The target is an acylphosphatase from Verrucomicrobiota, or possibly one domain of that protein. The site is a surface of helices and neighbouring loops, where aromatic and small side chains lie beside charged ones. The binder is a 115-residue nanobody, numbered sequentially along its chain rather than by an antibody scheme.

Target sequence: MKKRIFFLKCLYEGDVQGVGFRYKAFQFAQTFPVKGFIKNMPDGRVQLEVEGESTDVLAFKKALDQAMTSHIQHTTVENTWRTASFASFDIAH

Starting nanobody: EVQLVESGGGLVQAGESLRLSCAASGSLSTFRLVGWYRQPPGKQREGVAAIITLGILVYAESVKGRFAISKANAKNTVYLQMNSLRPEDTAVYYCKVFLGRREYWGQGTQVTVSS

Predicted starting complex, target first:
Amino acid sequence: MKKRIFFLKCLYEGDVQGVGFRYKAFQFAQTFPVKGFIKNMPDGRVQLEVEGESTDVLAFKKALDQAMTSHIQHTTVENTWRTASFASFDIAH
Amino acid sequence: EVQLVESGGGLVQAGESLRLSCAASGSLSTFRLVGWYRQPPGKQREGVAAIITLGILVYAESVKGRFAISKANAKNTVYLQMNSLRPEDTAVYYCKVFLGRREYWGQGTQVTVSS
Repeated sequence: MKKRIFFLKCLYEGDVQGVGFRYKAFQFAQTFPVKGFIKNMPDGRVQLEVEGESTDVLAFKKALDQAMTSHIQHTTVENTWRTASFASFDIAH
Repeated sequence: EVQLVESGGGLVQAGESLRLSCAASGSLSTFRLVGWYRQPPGKQREGVAAIITLGILVYAESVKGRFAISKANAKNTVYLQMNSLRPEDTAVYYCKVFLGRREYWGQGTQVTVSS
């Protein structure tokens, strides 16, 4: 039986591009046991995909949200349980 | 190398409380994330509660309002206070720390809640 882990997808809206958002997410991800990516979307949003133990992923998201709170106007959040698919946390382009 | 030892598990009746302890061989003030996890019989291990260096607390929805995570840096110990225990809380409970991009796990302590 393959192990299932928590997966979270977030779409951030607001003053989120060109403000160091992706770099902050990358830095935080190095201090949590999480994997995934963060990238700018052509429509001006920032996309986060992150996986790991559910409480670890949620702790990472809370830390990132607090650090970027003045830039975020709205966040769309989806989650599921799935087989792990990321080898690291990266800034995607 | 970090070593973790859980204690405080046991057999209790539904509605009772237990306090788990996790003694760490390293300084707790250096850990970015400290958490409690549990593995119910026949199920995958799941996150229960976590605390990080910024004082952020995270709980699984099934334990919110009943469980509380805390740490005492002077004692190098993390605690899980478990109140209003239910039979579905029966599991082996593990503590984990994350340091230097590595996870360190304890050996676990059994909690059994009877009706």

Nothing here has been tested at the bench: all structures and effects on binding are computed predictions. Each design is built on, and compared with, the best one so far, called the incumbent. Substitutions always belong to the nanobody.

## Design 1

What happens when CDR1 takes R32P and L33F together?

Result: The design ranks far worse than the start. Originally, binder R32 rests against target T31, and binder L33 against target F32 and D56. The variant has no reliable pose. Proline restricts the backbone and phenylalanine adds bulk, but their effects cannot be separated here.

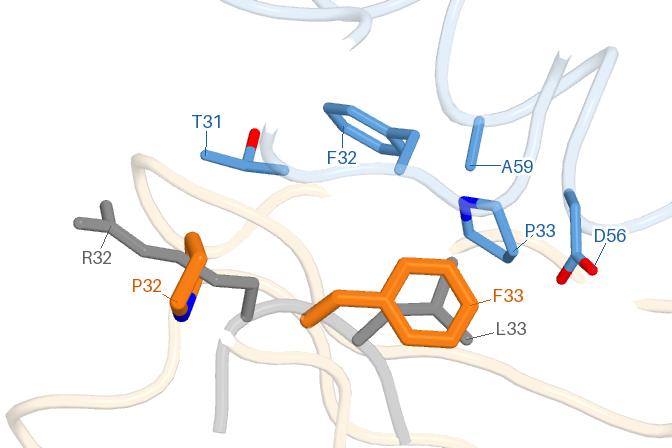
L33F and R32P near target T31, F32 and D56, with old side chains gray, new ones orange and target residues blue. Throughout, dashed lines are the polar contacts of just the one model drawn; the description keeps to bonds found in a majority of the models.

## Design 2

How does L33M in CDR1 fare alongside K96Y in CDR3?

Result: It scores far below the incumbent and cannot be placed with confidence. Binder K96 forms a salt bridge with target D56, which neutral tyrosine cannot reproduce. That is a plausible cause, although the leucine beside D56 changes too.

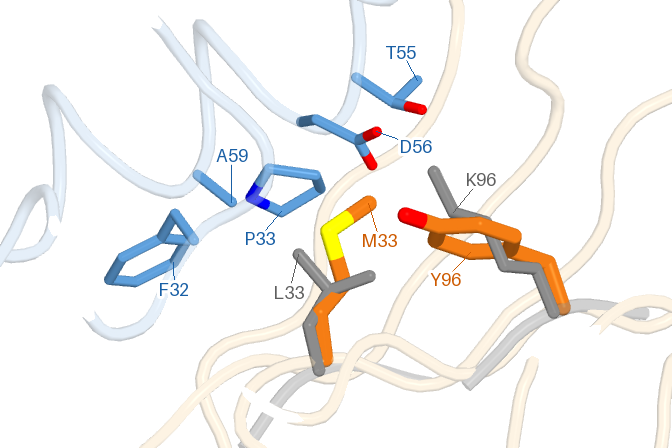
L33M and K96Y laid onto the earlier pose, near target F32, P33 and D56.

## Design 3

What does a larger aromatic, Y59W in CDR2, do?

Result: The design ranks worse. Both tyrosine and tryptophan only graze target T55, so the larger ring finds nothing more to hold. Binder I56 also loses contact with target A63.

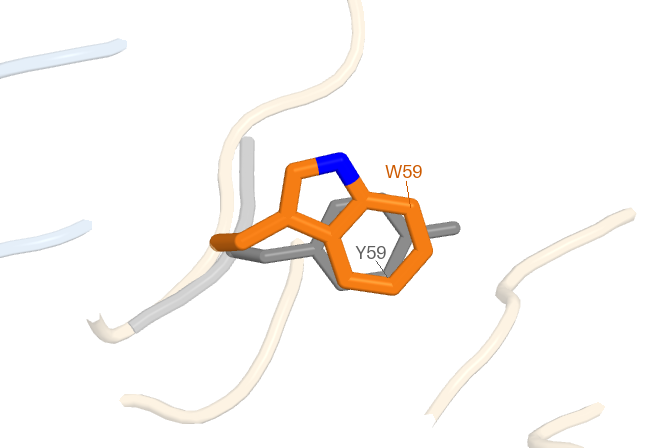
Y59W, with no target residue close enough to draw.

## Design 4

What follows from R32K in CDR1 with L57N in CDR2?

Result: The ranking is about level, and the incumbent stays. Lysine lies against target T31 as arginine does. At binder position 57, a backbone hydrogen bond to target K62 fades to a glancing contact, with no evident overall cost.

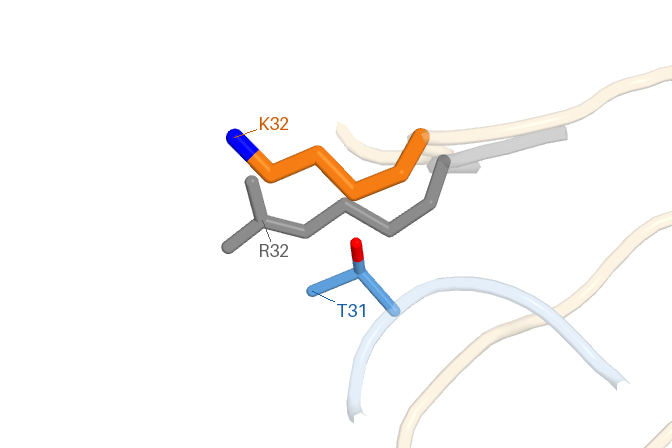
R32K beside target T31.

## Design 5

How do I56R in CDR2 and F98Y in CDR3 perform together?

Result: They score far below the incumbent, leaving the pose uncertain. Binder I56 touches target K62, A63 and Q66, so arginine would bring a positive charge near a lysine. Binder F98 covers target T31, F32 and P33, where tyrosine's hydroxyl may fit poorly. Either could be responsible.

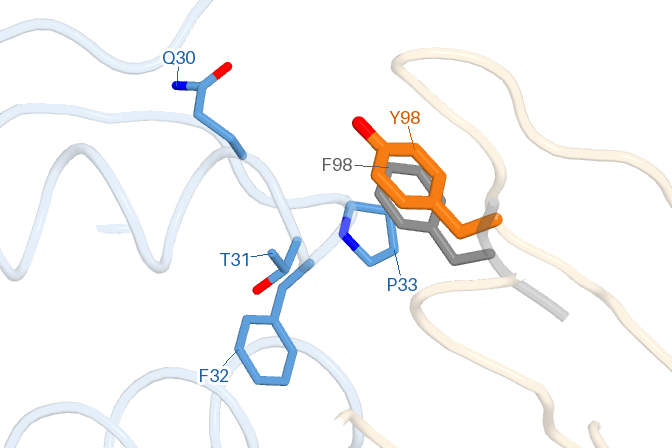
F98Y near target T31, F32 and P33.

## Design 6

And if F98Y is paired with E103L, also in CDR3?

Result: This design also ranks far worse, with no dependable pose. Binder E103 touches target P33 and sits near the like charge of target D56, so leucine might be expected to relieve repulsion. No benefit shows. Suspicion falls on F98Y, shared with design 5, though it is not tested alone.

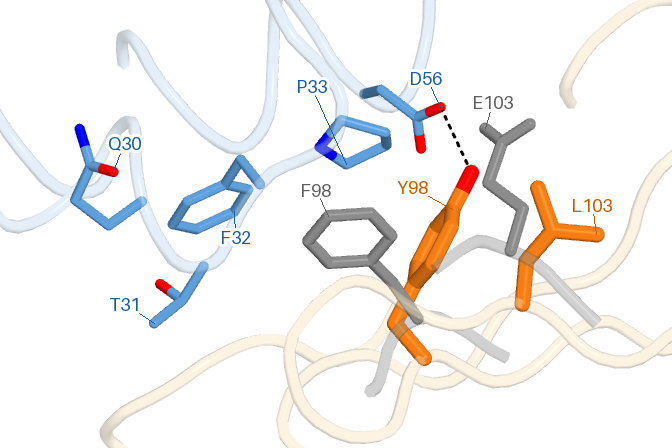
F98Y and E103L near target F32, P33 and D56.

## Design 7

What is the effect of K96T alone in CDR3?

Result: The design falls far below the incumbent, and no convincing complex emerges. Short, neutral threonine cannot replace lysine's salt bridge to target D56. Together with design 2, this suggests that the charge pair anchors the predicted interface.

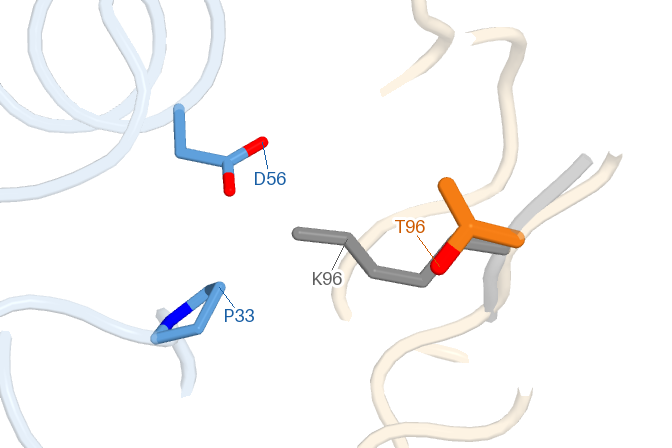
K96T laid onto the earlier pose, near target P33 and D56.

## Design 8

Where does L57K in CDR2 leave the design?

Result: It ranks better and becomes the incumbent, carrying L57K forward. The hydrogen bond to target K62 persists, as it uses the binder's backbone, while binder I56 loses target A63 and Q66. These contacts do not explain the gain.

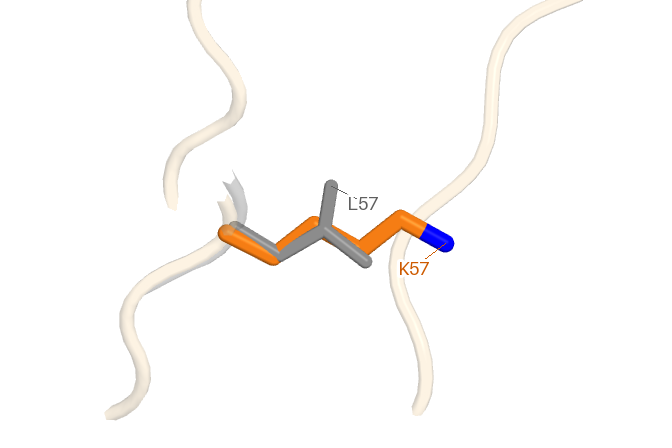
L57K, with no target residue close enough to draw.

## Design 9

How does the larger ring of F98W fare in CDR3?

Result: It scores below the incumbent. Tryptophan keeps target F32 and P33 but loses T31. Binder R32 gives up its hydrogen bond to target T31 and its contact with F32, and binder E103 leaves target P33. Gains elsewhere, a salt bridge from binder R45 to target E53 and contact between binder I56 and target A63, do not compensate. Phenylalanine seems the better fit.

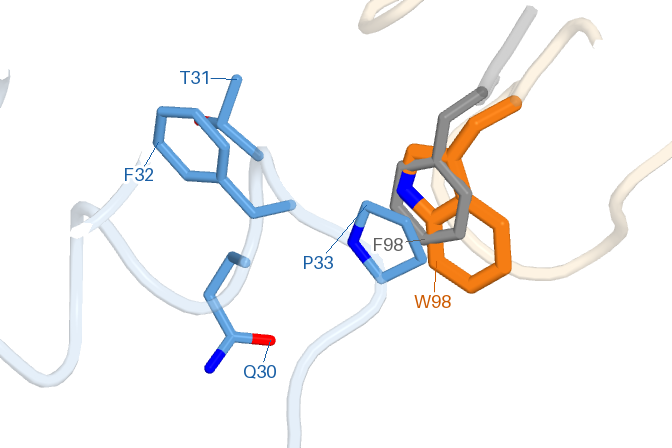
F98W near target T31, F32 and P33.

## Design 10

What does R32P do by itself in CDR1?

Result: The design ranks about the same and is not kept. In the incumbent, binder R32 hydrogen-bonds to target T31 and touches both T31 and F32. Proline retains only the contact with T31, so arginine's other interactions appear dispensable.

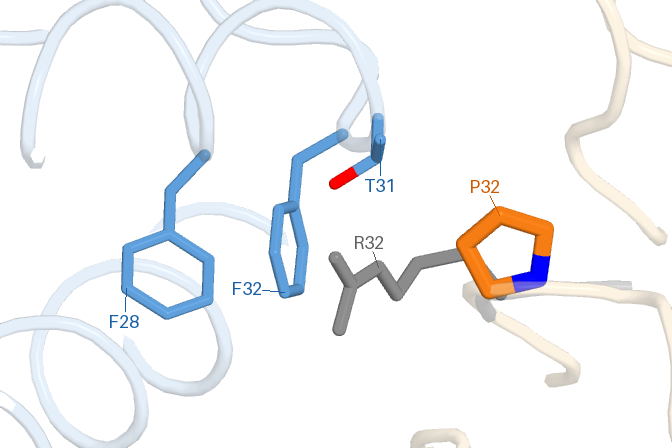
R32P near target T31 and F32.

## Design 11

And what about L33F by itself in CDR1?

Result: It ranks worse. Phenylalanine meets target F32, P33 and D56, just as leucine does. The ring adds bulk without a new partner, and may be crowded among its present neighbours.

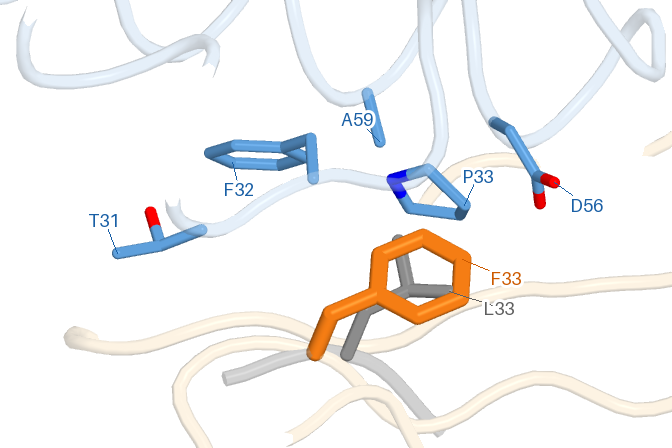
L33F near target F32, P33 and D56.

## Design 12

What comes of T53I in CDR2?

Result: The variant scores below the incumbent. Neither threonine nor isoleucine makes lasting contact with the target, and binder R32 loses its hydrogen bond to target T31 and its contact with F32. In this setting, the added hydrophobic surface appears to go unused.

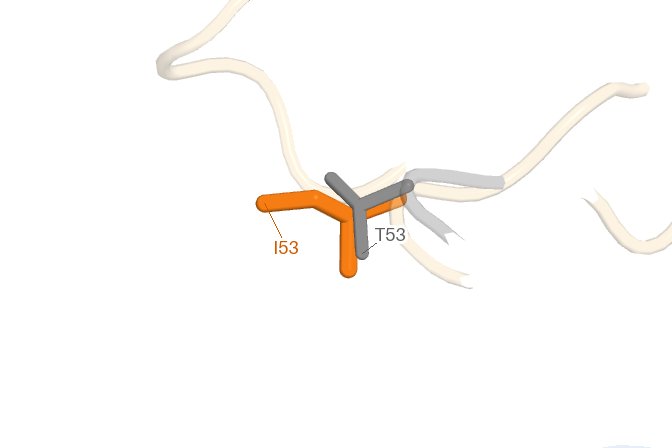
T53I, with no target residue close enough to draw.

## Design 13

How does R32P combine with I52V in CDR2?

Result: There is little change in rank, so the incumbent remains. Proline again keeps only its contact with target T31. The smaller valine still reaches target F32, and binder I56 regains target Q66. Trimming position 52 by one carbon seems tolerated.

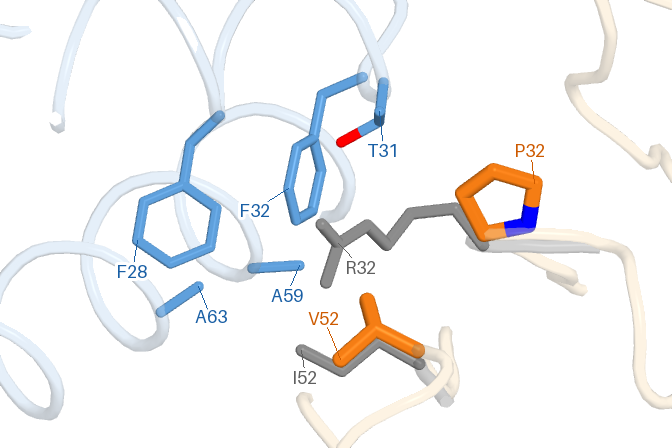
R32P and I52V near target T31 and F32.

## Design 14

What if L33F in CDR1 joins I52V and L54F in CDR2?

Result: The design scores above the incumbent, and all three substitutions are carried forward. Where binder L54 has no steady partner, F54 reaches target F28, Q66 and A67. Binder V52 adds target A59 to F32, and binder F33 keeps leucine's partners. Binder I56 regains target A63, while binder R32 loses its hydrogen bond to target T31 and its contact with F32.

The new ring at 54 may extend the hydrophobic interface, and the smaller valine may make room for F33, which ranks worse alone. The credit belongs to the combination.

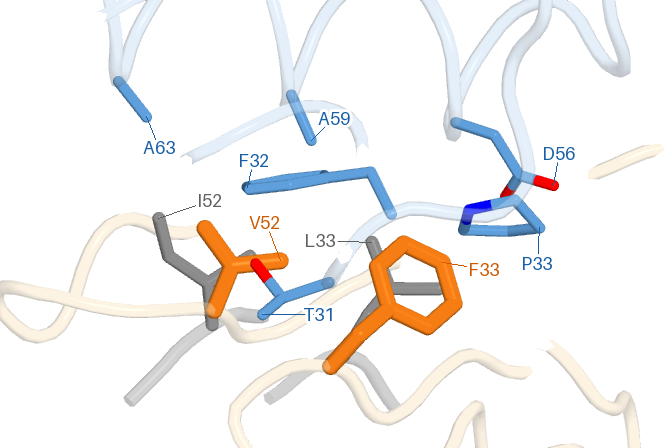
L33F and I52V near target F32, P33, D56 and A59.

## Design 15

On this background, how do R32P in CDR1 and I56L in CDR2 fare?

Result: The pair ranks better, and both pass into the new incumbent. Proline lacks arginine's steady contact with target T31, while leucine keeps isoleucine's partners, target K62 and A63. The backbone hydrogen bond from binder K57 to target K62 returns, but binder V52 loses target A59, and binder F54 loses target F28 and Q66.

The contacts offer no clear reason for the gain. Notice that P32 and F33, costly together in design 1, now coexist among different CDR2 residues.

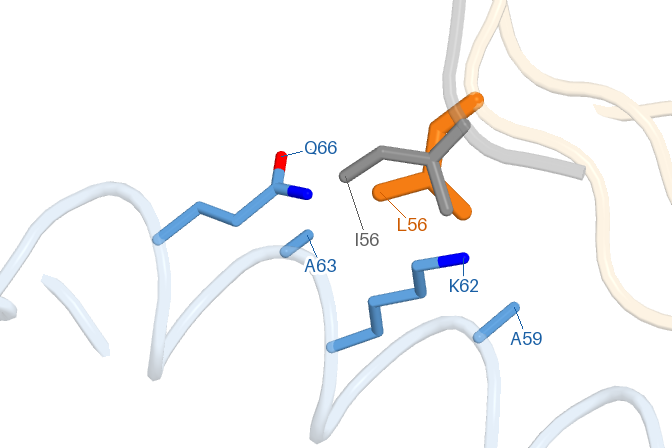
I56L near target K62, A63 and Q66.

## Design 16

What happens when G55N adds a side chain to CDR2?

Result: The design ranks worse. Neither residue engages the target steadily, so contacts do not account for the drop. Glycine may allow a loop shape that asparagine adopts less readily.

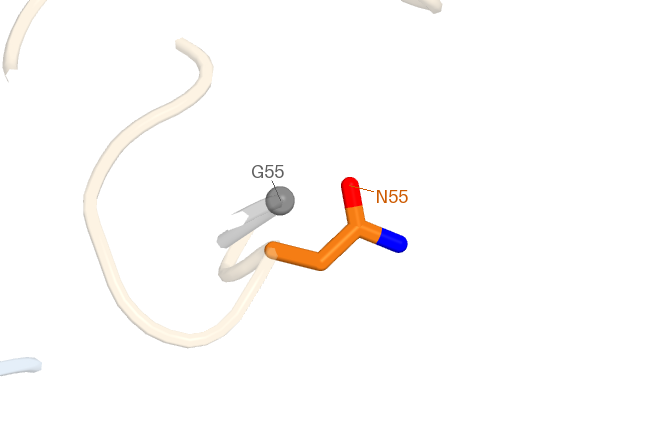
G55N, with no target residue close enough to draw.

## Design 17

What does T53I in CDR2 do now, paired with L28V in CDR1?

Result: It scores above the incumbent, and both substitutions are kept. Binder I53 nestles against target F28, F32 and A63, a hydrophobic patch that threonine does not engage. Binder position 28 has no steady contact before or after. Binder V52, F54 and L56 pick up target A59, F28 and Q66 respectively, while binder K96 loses a contact with target P33.

Unlike in design 12, isoleucine finds partners, perhaps because the intervening substitutions reposition the loop. It is the likelier contributor, but L28V cannot be excluded.

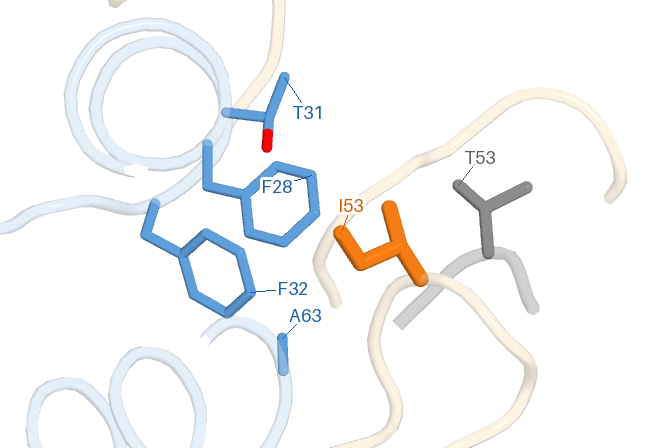
T53I near target F28, F32 and A63.

## Design 18

How do two smaller side chains, F33V in CDR1 and V52A in CDR2, perform?

Result: They rank far worse, and the binder has no trustworthy placement. In the incumbent, binder F33 meets target F32, P33 and D56, and binder V52 meets target F32 and A59. Shrinking both probably leaves a gap around target F32.

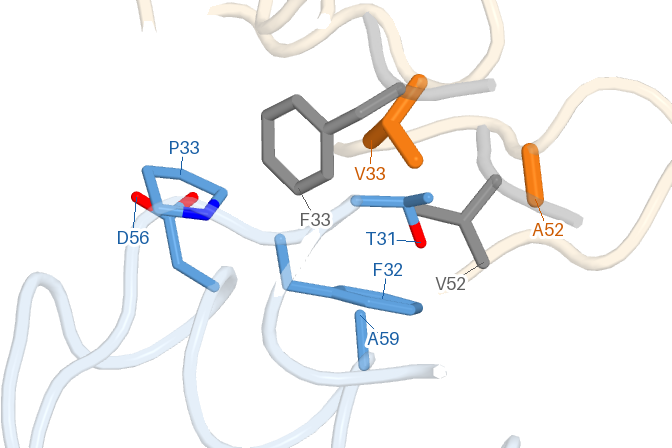
F33V and V52A laid onto the earlier pose, near target F32, D56 and A59.

## Design 19

What follows from F33Y in CDR1 with L56T in CDR2?

Result: The design scores far below the incumbent, and its pose is unresolved. Tyrosine adds a hydroxyl to the ring beside target F32, P33 and D56. Threonine shortens the side chain lying along target K62, A63 and Q66. Both add polarity at contact positions, and either may be the cause.

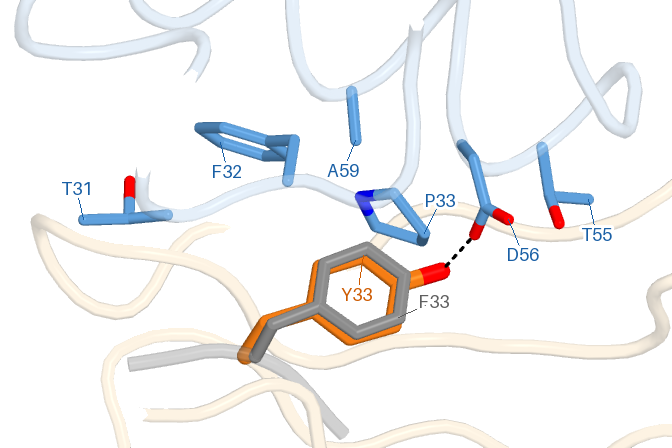
F33Y near target F32, P33 and D56.

## What this target wants

Design 17 is the best overall, ranking far better than the start with a confidently predicted interface. It carries L28V, R32P, L33F, I52V, T53I, L54F, I56L and L57K.

Final nanobody: EVQLVESGGGLVQAGESLRLSCAASGSVSTFPFVGWYRQPPGKQREGVAAIVIFGLKVYAESVKGRFAISKANAKNTVYLQMNSLRPEDTAVYYCKVFLGRREYWGQGTQVTVSS

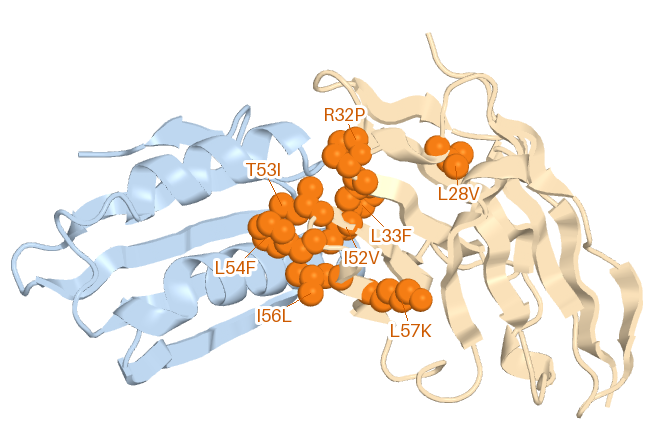
The whole final complex, with the target pale blue, the binder pale orange and side chains that differ from the start as orange spheres.

The predictions favor hydrophobic side chains gathered around target F32. Binder F33, V52, I53 and F98 all meet it, with F33 and F98 also covering target P33. Binder I53 and F54 extend the patch to target F28 and A63, while binder L56 and V58 follow the helix from target T55 to Q66. Fit depends on neighbours: F33 and I53 each rank worse alone and improve the design only as parts of combinations.

Beside this patch, the predictions favor lysine at binder position 96, paired with target D56. Binder Y37 also hydrogen-bonds to that aspartate, and binder R45 forms a salt bridge with target E53, though neither binder residue is varied. Binder position 32 is more permissive, accepting arginine, lysine or, in suitable surroundings, proline. Lysine is favored at 57, for reasons the contacts leave open.

The predictions argue against removing the charge at binder 96, enlarging F98 or Y59 to tryptophan, replacing G55 with asparagine, and shrinking 33 and 52 together. Tyrosine at 33 or 98 and polar residues at 56 also look unfavorable, although that evidence comes only from paired substitutions.